Scientist: The target surface under discussion is mostly strands and loops, with a little helix, on a ubiquitin-like domain-containing protein from Nepetoideae.

The target sequence is: MASESPADATDDRIRVMMESPTADYYIVLKETSKVEVLMESVRKRWGPEYFTLHHGSQLMESHKKLTAYNVRDGSVIKVSYFAEFP

The starting minibinder is: SNYTLEVEKIGRQEQRGERAIVLRVSLRDKNGNVLATQEALILEEGRVLLPSKEQFYDDLRNGIISEEDYERMYRKLKEAAREYRRELRRQ

Computed backbone of the complex, before any changes:
């Protein structure tokens, strides 16, 4: 019993620029991905800092899909870092 | 001052297995137009995370807000964060 149908959903990949105060980088992922994928990308790059992600004025929540925020190929996601208040 | 400051809880996040409450402060002119906003994260154990002053620089550079307005927003955010922490500790 075998299934040979390839998943064509991978054809929906987009390139997104992650813009932060210190550096910019690109990530390629499915537009149906959850925001969580972007957050993990930031954590892998800069470690366990606290941050928020915005697309335009919208605060992005980790459990929602990129499409919920109208993220498309070429979109810029702003990364904002937070420091502990003494 | 003719400008007003408003603070609201705009959402929640989970980072590193830890829940955070997101607060936003907004500076409005007398007509109600939002001139600037800024955010803070309040962690469940009471830690407060604030953005760096560098993240305000774009608004200052473009002449959107004065340095005095920036300082007012920053102080208001700190006050709100401390009040939220104090409230949690009373429960």
């Amino acid at each position: 019993m075998a299934s040979e149908s390839p998943a064509d959903a991978t054809d929906d990949r987009i390139r997104v620029m992650m813009e932060s105060p210190t550096a910019d980088y690109y990530i390629v992922l499915k537009e149906t991905s959850k925001v969580e994928v972007l957050m993990e990308s930031v954590r892998k790059r800069w470690g366990p800092e606290y941050f928020t992600l915005h697309h335009g004025s919208q605060l992005m929540e980790s459990h929602k899909k990129l499409t919920a925020y109208n993220v498309r190929d070429g979109s810029v996601i702003k990364v904002s870092y937070f420091a502990e208040f003494p | 001052s003719n400008y007003t400051l408003e603070v609201e809880k705009i959402g929640r996040q989970e980072q590193r297995g830890e829940r955070a409450i997101v607060l936003r402060v907004s500076l409005r002119d007398k007509n109600g137009n939002v001139l600037a906003t800024q955010e803070a994260l309040i962690l469940e154990e009471g830690r407060v995370l604030l953005p760096s002053k560098e993240q305000f620089y774009d608004d200052l550079r473009n002449g959107i807000i004065s340095e005095e307005d920036y300082e007012r927003m920053y102080r208001k955010l700190k006050e709100a964060a401390r009040e939220y922490r104090r409230e949690l500790r009373r429960q």

Colleague: Every structure and binding effect here is computed, not measured. Mutations are always in the binder, and each round is compared with the baseline, the best design so far.

Scientist: The first round combines p.Glu39Ala and p.Leu49Phe, in strands, with p.Asp58Phe, in the first helix. The starting design has no reliable placement, so its contacts are unknown. Should I worry about binding?

Colleague: No, it is predicted to improve, and this becomes the baseline. Ala39 meets target Leu59, Phe49 lies against target Tyr50, Phe82 and Glu84, and Phe58 covers target Glu19, Ser20, Pro21 and Lys78. Shedding two acids and adding aromatic rings plausibly suits these largely nonpolar patches, though no single mutation can claim the credit.

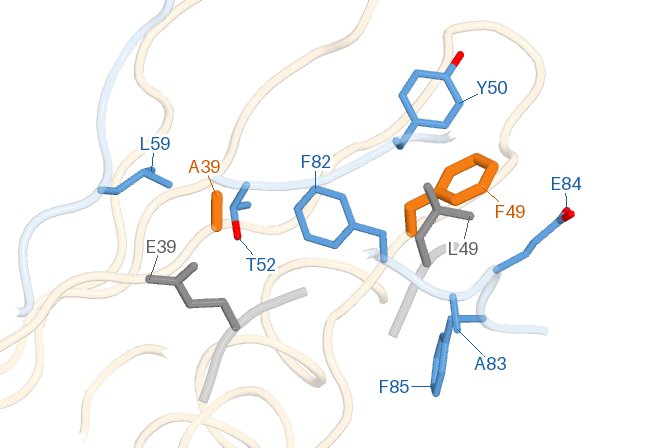
Mutations p.Leu49Phe and p.Glu39Ala near target Tyr50, Leu59 and Phe82, with old side chains gray, new ones orange and target residues blue. Only one of the repeated predictions is pictured each time, with dashes for its possible hydrogen bonds; the text counts only contacts that most of the models share.

Scientist: Binder Leu35 grazes target Ser57, while Val48 rests on target Phe85 and shares a backbone hydrogen bond with it. Could p.Leu35Lys with p.Val48Phe boost affinity?

Colleague: No, they likely reduce it. Phe48 keeps the Phe85 contacts, and Lys35 finds no steady partner. Binder Ile10 gains target Leu59, but binder Thr37 loses hydrogen bonds to target His54, Ser57 and Leu59, which may explain the decline.

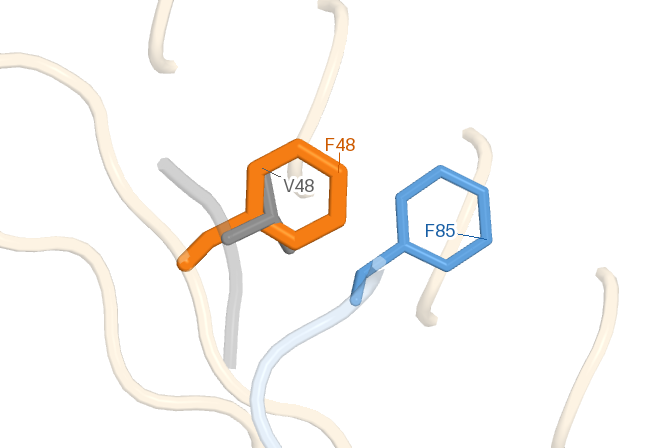
Mutation p.Val48Phe beside target Phe85.

Scientist: Binder Gln15 and Leu43 both lean on target Tyr50. Would switching to p.Gln15Leu with p.Leu43Phe improve our design?

Colleague: Yes, it is a predicted improvement, and we keep both. The new residues still meet Tyr50, although binder Arg47 loses its salt bridge to target Glu84. More hydrophobic surface around the tyrosine ring may outweigh that loss.

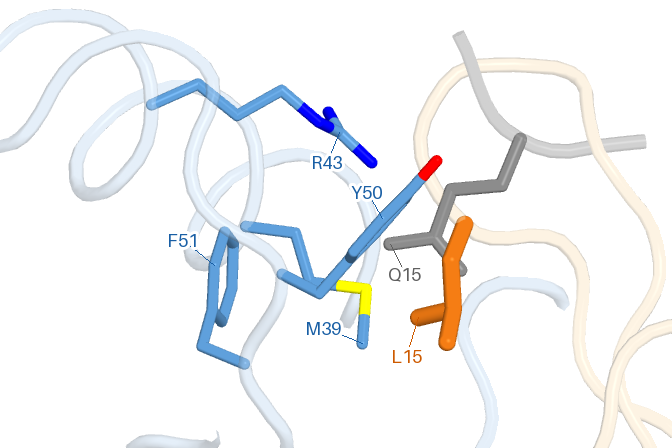
Mutation p.Gln15Leu with target Met39, Arg43, Tyr50 and Phe51.

Scientist: Binder Glu18 hydrogen-bonds to target Tyr50, Val22 touches target Leu59, and Phe49 spans target Tyr50, Phe82, Ala83 and Glu84. Do p.Glu18Trp, p.Val22Gln and p.Phe49Val weaken or strengthen the grip?

Colleague: They weaken it greatly in the prediction, leaving no dependable pose. Shrinking the central ring and putting a polar amide beside a leucine are both plausible causes, as is the bulky tryptophan.

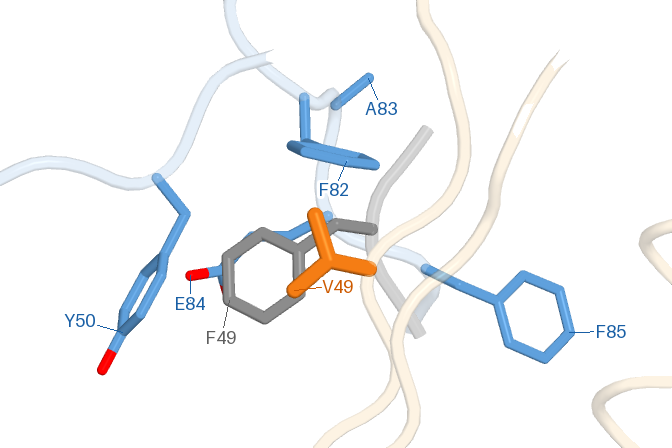
Mutation p.Phe49Val with target Tyr50, Phe82 and Glu84.

Scientist: Tyr57, in the binder's first helix, has no lasting target contact. Might p.Tyr57Glu wreck binding?

Colleague: No, it should enhance it, according to the prediction, so it joins the baseline. Glu57 makes no steady contact either, so the interface doesn't explain the gain.

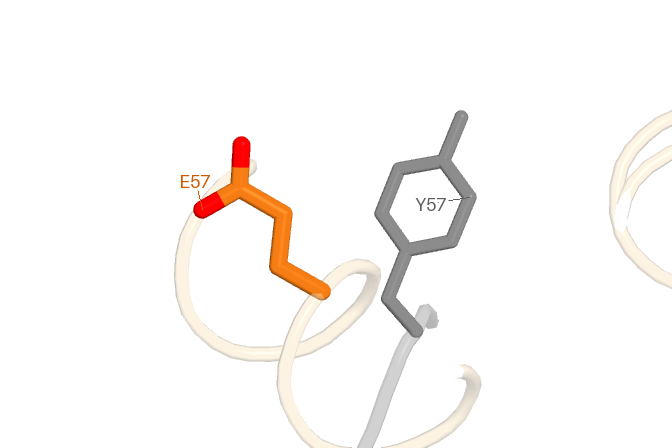
Mutation p.Tyr57Glu, with no target residue close enough to draw.

Scientist: Binder Val48 pairs its backbone with target Phe85, and Asp59 has no regular partner. Could p.Val48Ile with p.Asp59Glu raise affinity?

Colleague: No, predicted affinity falls sharply, and the binder has no convincing placement. Each mutation adds just one carbon, and the old contacts offer no clear reason for such a drop.

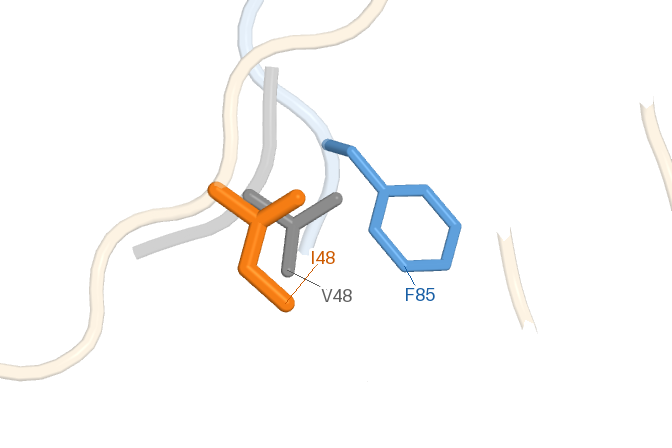
Mutation p.Val48Ile beside target Phe85.

Scientist: Tyr70, in the binder's second helix, makes no consistent contact with the target. Would the p.Tyr70Leu variant be a step up?

Colleague: No, it is a major predicted setback, with no trustworthy pose. The tyrosine may support the binder's own fold, but that is an inference.

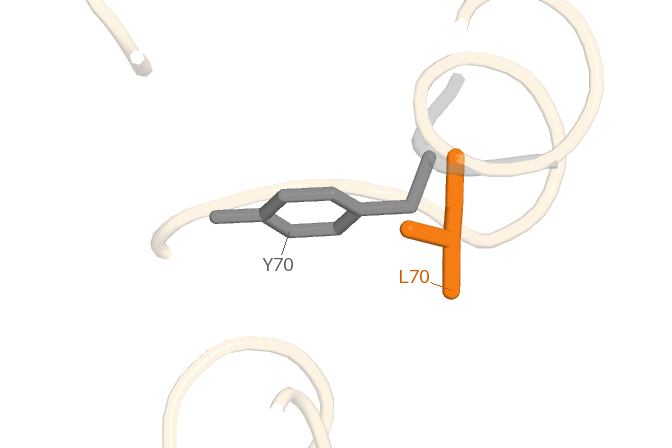
Mutation p.Tyr70Leu overlaid on the baseline's pose, with no target residue close enough to draw.

Scientist: Binder Arg16 touches target Glu49 and Tyr50, Arg24 bonds to the backbone of target Ser57, and Ala39 now meets target Phe82. Binder Leu50 pairs with target Ala83 and rests on Phe85. How do p.Arg16Met, p.Arg24Ser, p.Ala39Glu and p.Leu50Val affect the grip?

Colleague: The predicted grip is essentially unchanged, so the baseline stays. Met16 touches target Pro48 and Tyr50, Val50 preserves the old contacts, and Glu39 adds hydrogen bonds to target Thr52 and His54. Ser24 loses its contact, and binder Phe58 leaves target Ser20. Gains and losses may cancel.

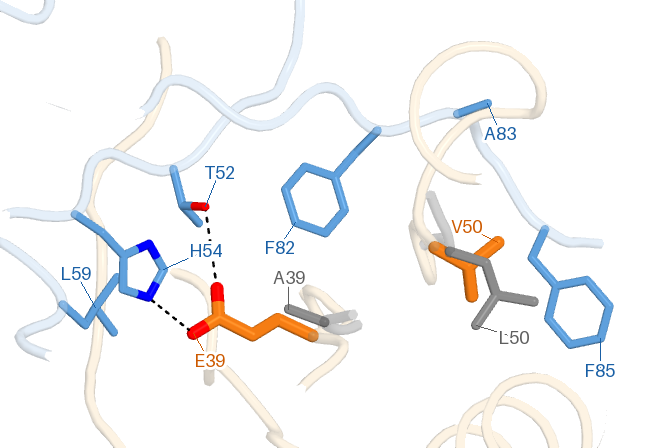
Mutations p.Leu50Val and p.Ala39Glu with target Thr52, His54, Phe82, Ala83 and Phe85.

Scientist: Binder Arg12 brushes target Leu59 and Glu61, and Arg16 and Phe49 sit as before, both against target Tyr50. Binder Ser52 pairs its backbone with target Tyr81 and touches Phe82. Should I fear for binding with p.Arg12Lys, p.Arg16Thr, p.Phe49Tyr and p.Ser52Glu?

Colleague: Yes, it is predicted to worsen badly, and the pose becomes uncertain. A new hydroxyl at 49 or a larger, charged residue at 52 might disturb the close fit, but the four effects can't be separated.

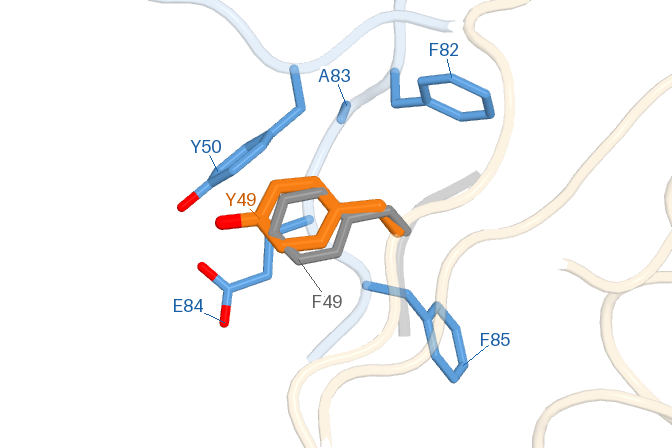
Mutation p.Phe49Tyr with target Tyr50, Phe82 and Glu84.

Scientist: Binder Ala39 touches target Phe82, and Val48 has its backbone bond to target Phe85. Could p.Ala39Pro with p.Val48Ile boost binding?

Colleague: No, binding likely stays level, and neither is kept. Pro39 holds the Phe82 contact, Ile48 keeps the bond and adds packing on Phe85, and binder Asp59 gains a salt bridge to target Lys78. Isoleucine evidently can fit at 48, so its earlier poor showing seems to depend on context.

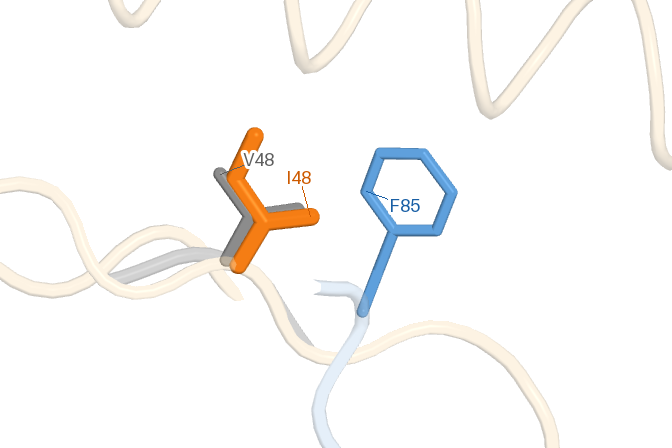
Mutation p.Val48Ile next to target Phe85.

Scientist: Binder Arg12 only skims target Leu59 and Glu61. Would adopting p.Arg12Glu improve on the baseline?

Colleague: No, it is predicted to be a lateral move, and the baseline stands. Glu12 skims the same residues, probably too lightly for the charge reversal to matter.

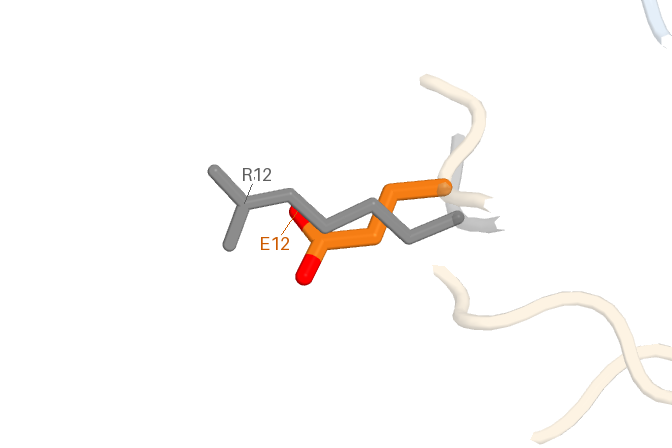
Mutation p.Arg12Glu, with no target residue close enough to draw.

Scientist: Binder Phe58 lies on target Ser20 and Pro21, while Tyr74, in the second helix, has no stable target contact. Do p.Phe58Met and p.Tyr74Arg loosen or tighten the hold?

Colleague: They loosen the modelled hold considerably. Met58 retains only Pro21, and Arg74 finds no partner. Binder Arg24 also loses its bond to target Ser57, and Arg47 leaves target Glu84. A flat ring may cover that proline loop better than methionine, or Tyr74 may matter within the binder.

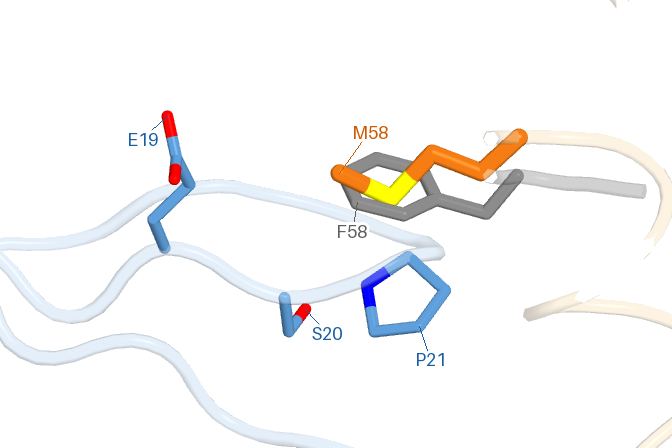
Mutation p.Phe58Met with target Glu19, Ser20 and Pro21.

Scientist: Binder Lys78 rests against target Phe85. Is p.Lys78Arg a danger to binding?

Colleague: No, it seems to leave predicted binding alone, and the baseline holds. Arg78 meets the same ring, presumably because either long side chain can lie along it.

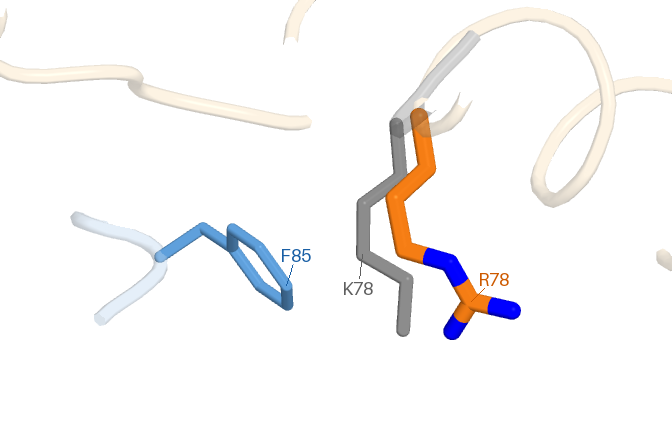
Mutation p.Lys78Arg beside target Phe85.

Scientist: Binder Val48 bonds to the backbone of target Phe85, and Tyr74 has no steady hold on the target. Could p.Val48Tyr with p.Tyr74Thr increase affinity?

Colleague: No, it likely drops steeply, with no credible placement. Both variants with a ring at 48 fare poorly, as do both that replace Tyr74. Crowding or lost internal support could be responsible, but neither position is tested alone.

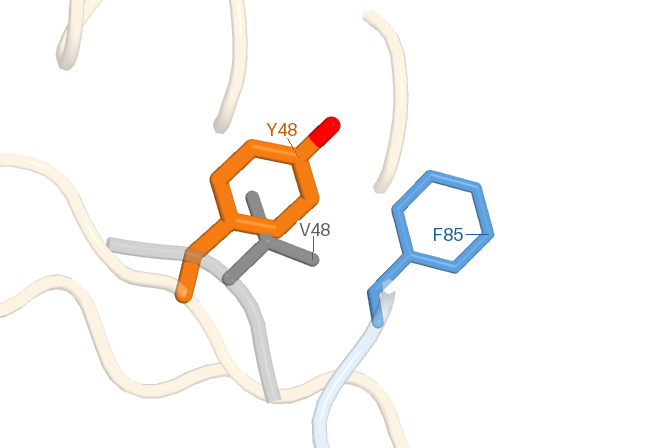
Mutation p.Val48Tyr beside target Phe85.

Scientist: Binder Arg12 brushes target Leu59 and Glu61, Phe58 covers target Ser20 and Pro21, Asp59 has no steady partner, and Lys78 meets target Phe85. Would a variant with p.Arg12Glu, p.Phe58Tyr, p.Asp59Glu and p.Lys78Arg serve us better?

Colleague: Yes, it is a computed improvement, and all four carry forward. Their contacts are unchanged, while binder Arg47 loses a hydrogen bond to target Tyr50 and packing on Glu84, so the contacts don't account for the gain. The mutations at 12 and 78 are neutral alone, which points toward 58, 59 or the combination. Glu59 also proves tolerable in this setting.

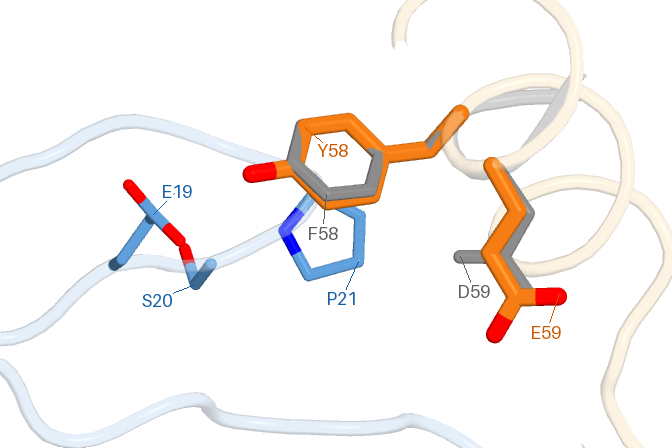
Mutations p.Phe58Tyr and p.Asp59Glu with target Glu19, Ser20 and Pro21.

Scientist: Binder Glu18 now just grazes target Tyr50, and Arg47 grazes target Tyr50 and Glu84. Binder Arg82 lies on target Phe85, and Arg85 brushes target Phe85 and Pro86. Do p.Glu18Asp, p.Arg47Leu, p.Arg82Ser and p.Arg85Lys weaken or strengthen the grip?

Colleague: They weaken the predicted grip severely, and no reliable pose remains. Removing three arginines near the target's acidic, aromatic tail may cost both charge attraction and packing.

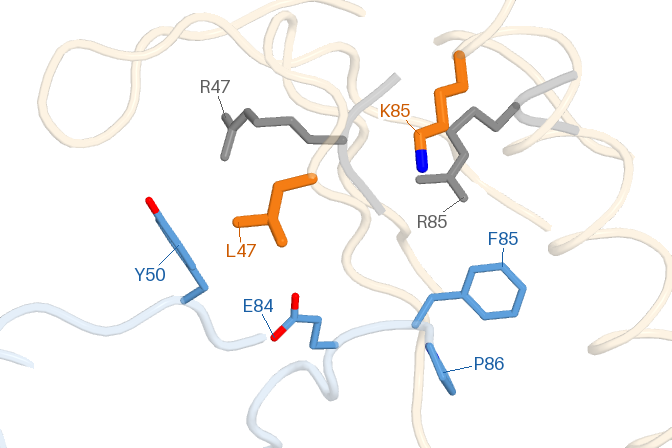
Mutations p.Arg47Leu and p.Arg85Lys with target Tyr50, Glu84, Phe85 and Pro86.

Scientist: Binder Glu14 lightly touches target Ser62, and Ala40 lightly touches target Phe82. Should p.Glu14Val with p.Ala40Met worry me?

Colleague: No, binding is expected to improve, and this is the new baseline. Val14 brushes target Met39, Arg43 and Ser62, Met40 still only skims Phe82, and binder Glu12 gains a backbone hydrogen bond to target Glu61. Valine favors strands, so it may steady this edge of the binder.

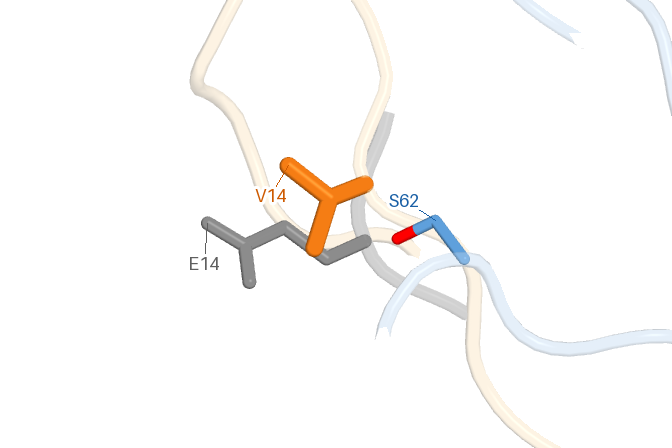
Mutation p.Glu14Val near target Ser62.

Scientist: Binder Glu18 grazes target Tyr50, Met40 skims target Phe82, and Glu54 sits against target Tyr81. Could p.Glu18Tyr, p.Met40Asn and p.Glu54Leu boost binding?

Colleague: No, they likely reduce it greatly. The binder shifts, bringing Tyr18 and Leu15 onto target Leu59, Asn40 onto target Phe82, and Leu54 and Glu57 onto target Thr22, with Leu54 still on target Tyr81. Binder Ile10, Glu12 and Gln13 lose contacts with target Leu59, Glu61 and Met39, respectively. The new packing apparently can't repay dislodging the first strand.

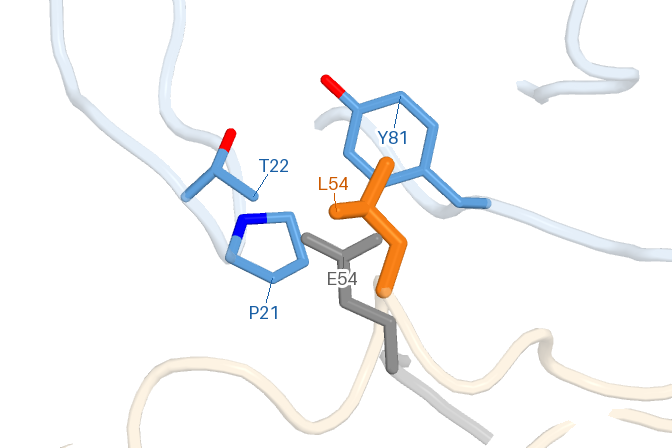
Mutation p.Glu54Leu with target Pro21, Thr22 and Tyr81.

Scientist: Binder Glu18 has that faint contact with target Tyr50, and Leu41 presses on target Phe82. Would moving to p.Glu18Arg with p.Leu41Tyr be an improvement?

Colleague: No, it is a large predicted setback. Arg18 hydrogen-bonds to Tyr50, Tyr41 reaches target Thr52 as well as Phe82, and binder Arg47 regains target Glu84. However, binder Glu12 loses its bond to target Glu61, and Gln13 loses target Met39 and Ser62. Again, loosening the first strand may be the cost.

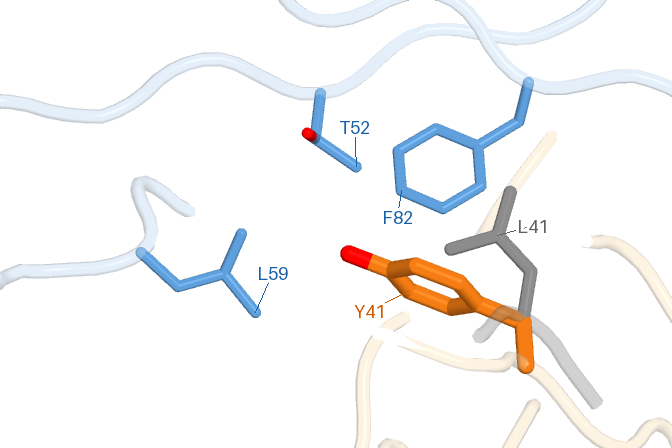
Mutation p.Leu41Tyr with target Thr52, Leu59 and Phe82.

Scientist: Which design comes out best overall?

Colleague: The baseline that gains Val14 and Met40. It has a confidently modelled interface and is predicted to bind far better than the start.

Its sequence is: SNYTLEVEKIGEQVLRGERAIVLRVSLRDKNGNVLATQAMLIFEEGRVFLPSKEQFEYELRNGIISEEDYERMYRKLREAAREYRRELRRQ

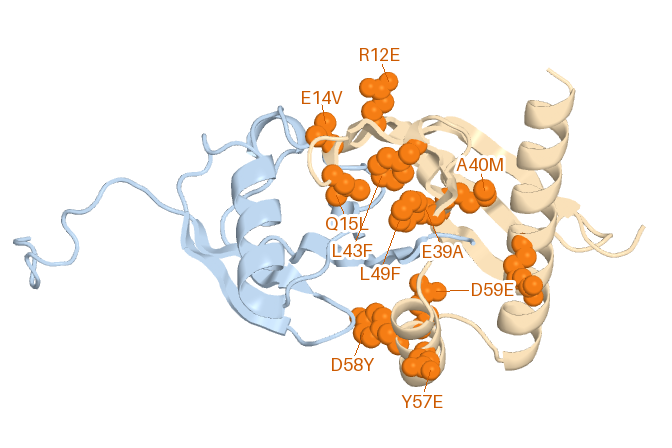
The final complex, with the target pale blue, the binder pale orange and side chains that differ from the start as orange spheres.

Scientist: What does this target want from a binder?

Colleague: The predictions favor backbone pairing surrounded by hydrophobic packing. Binder Val48, Leu50 and Ser52 hydrogen-bond to the backbone of target Phe85, Ala83 and Tyr81. Binder Phe49 bridges target Tyr50 and Phe82, with nonpolar Leu15 and Phe43 on the tyrosine and Ala39, Leu41 and Pro51 on the phenylalanine.

Around that core, they favor an aromatic ring at binder position 58 over target Pro21, long arginines at 78, 82 and 85 around target Phe85, and aliphatic Ile10 and Val22 on target Leu59. Binder Arg16 forms a salt bridge with target Glu49, while Glu12 and Gln13 hydrogen-bond to the loop from target Met60 to Ser62.

They argue against losing that loop's contacts or replacing binder Tyr70 with leucine, and they favor Glu57 over tyrosine, although neither 57 nor 70 steadily touches the target. Rings at binder position 48 and replacements for Glu18, Phe49 or Tyr74 also look risky, though that evidence comes only from combined mutations.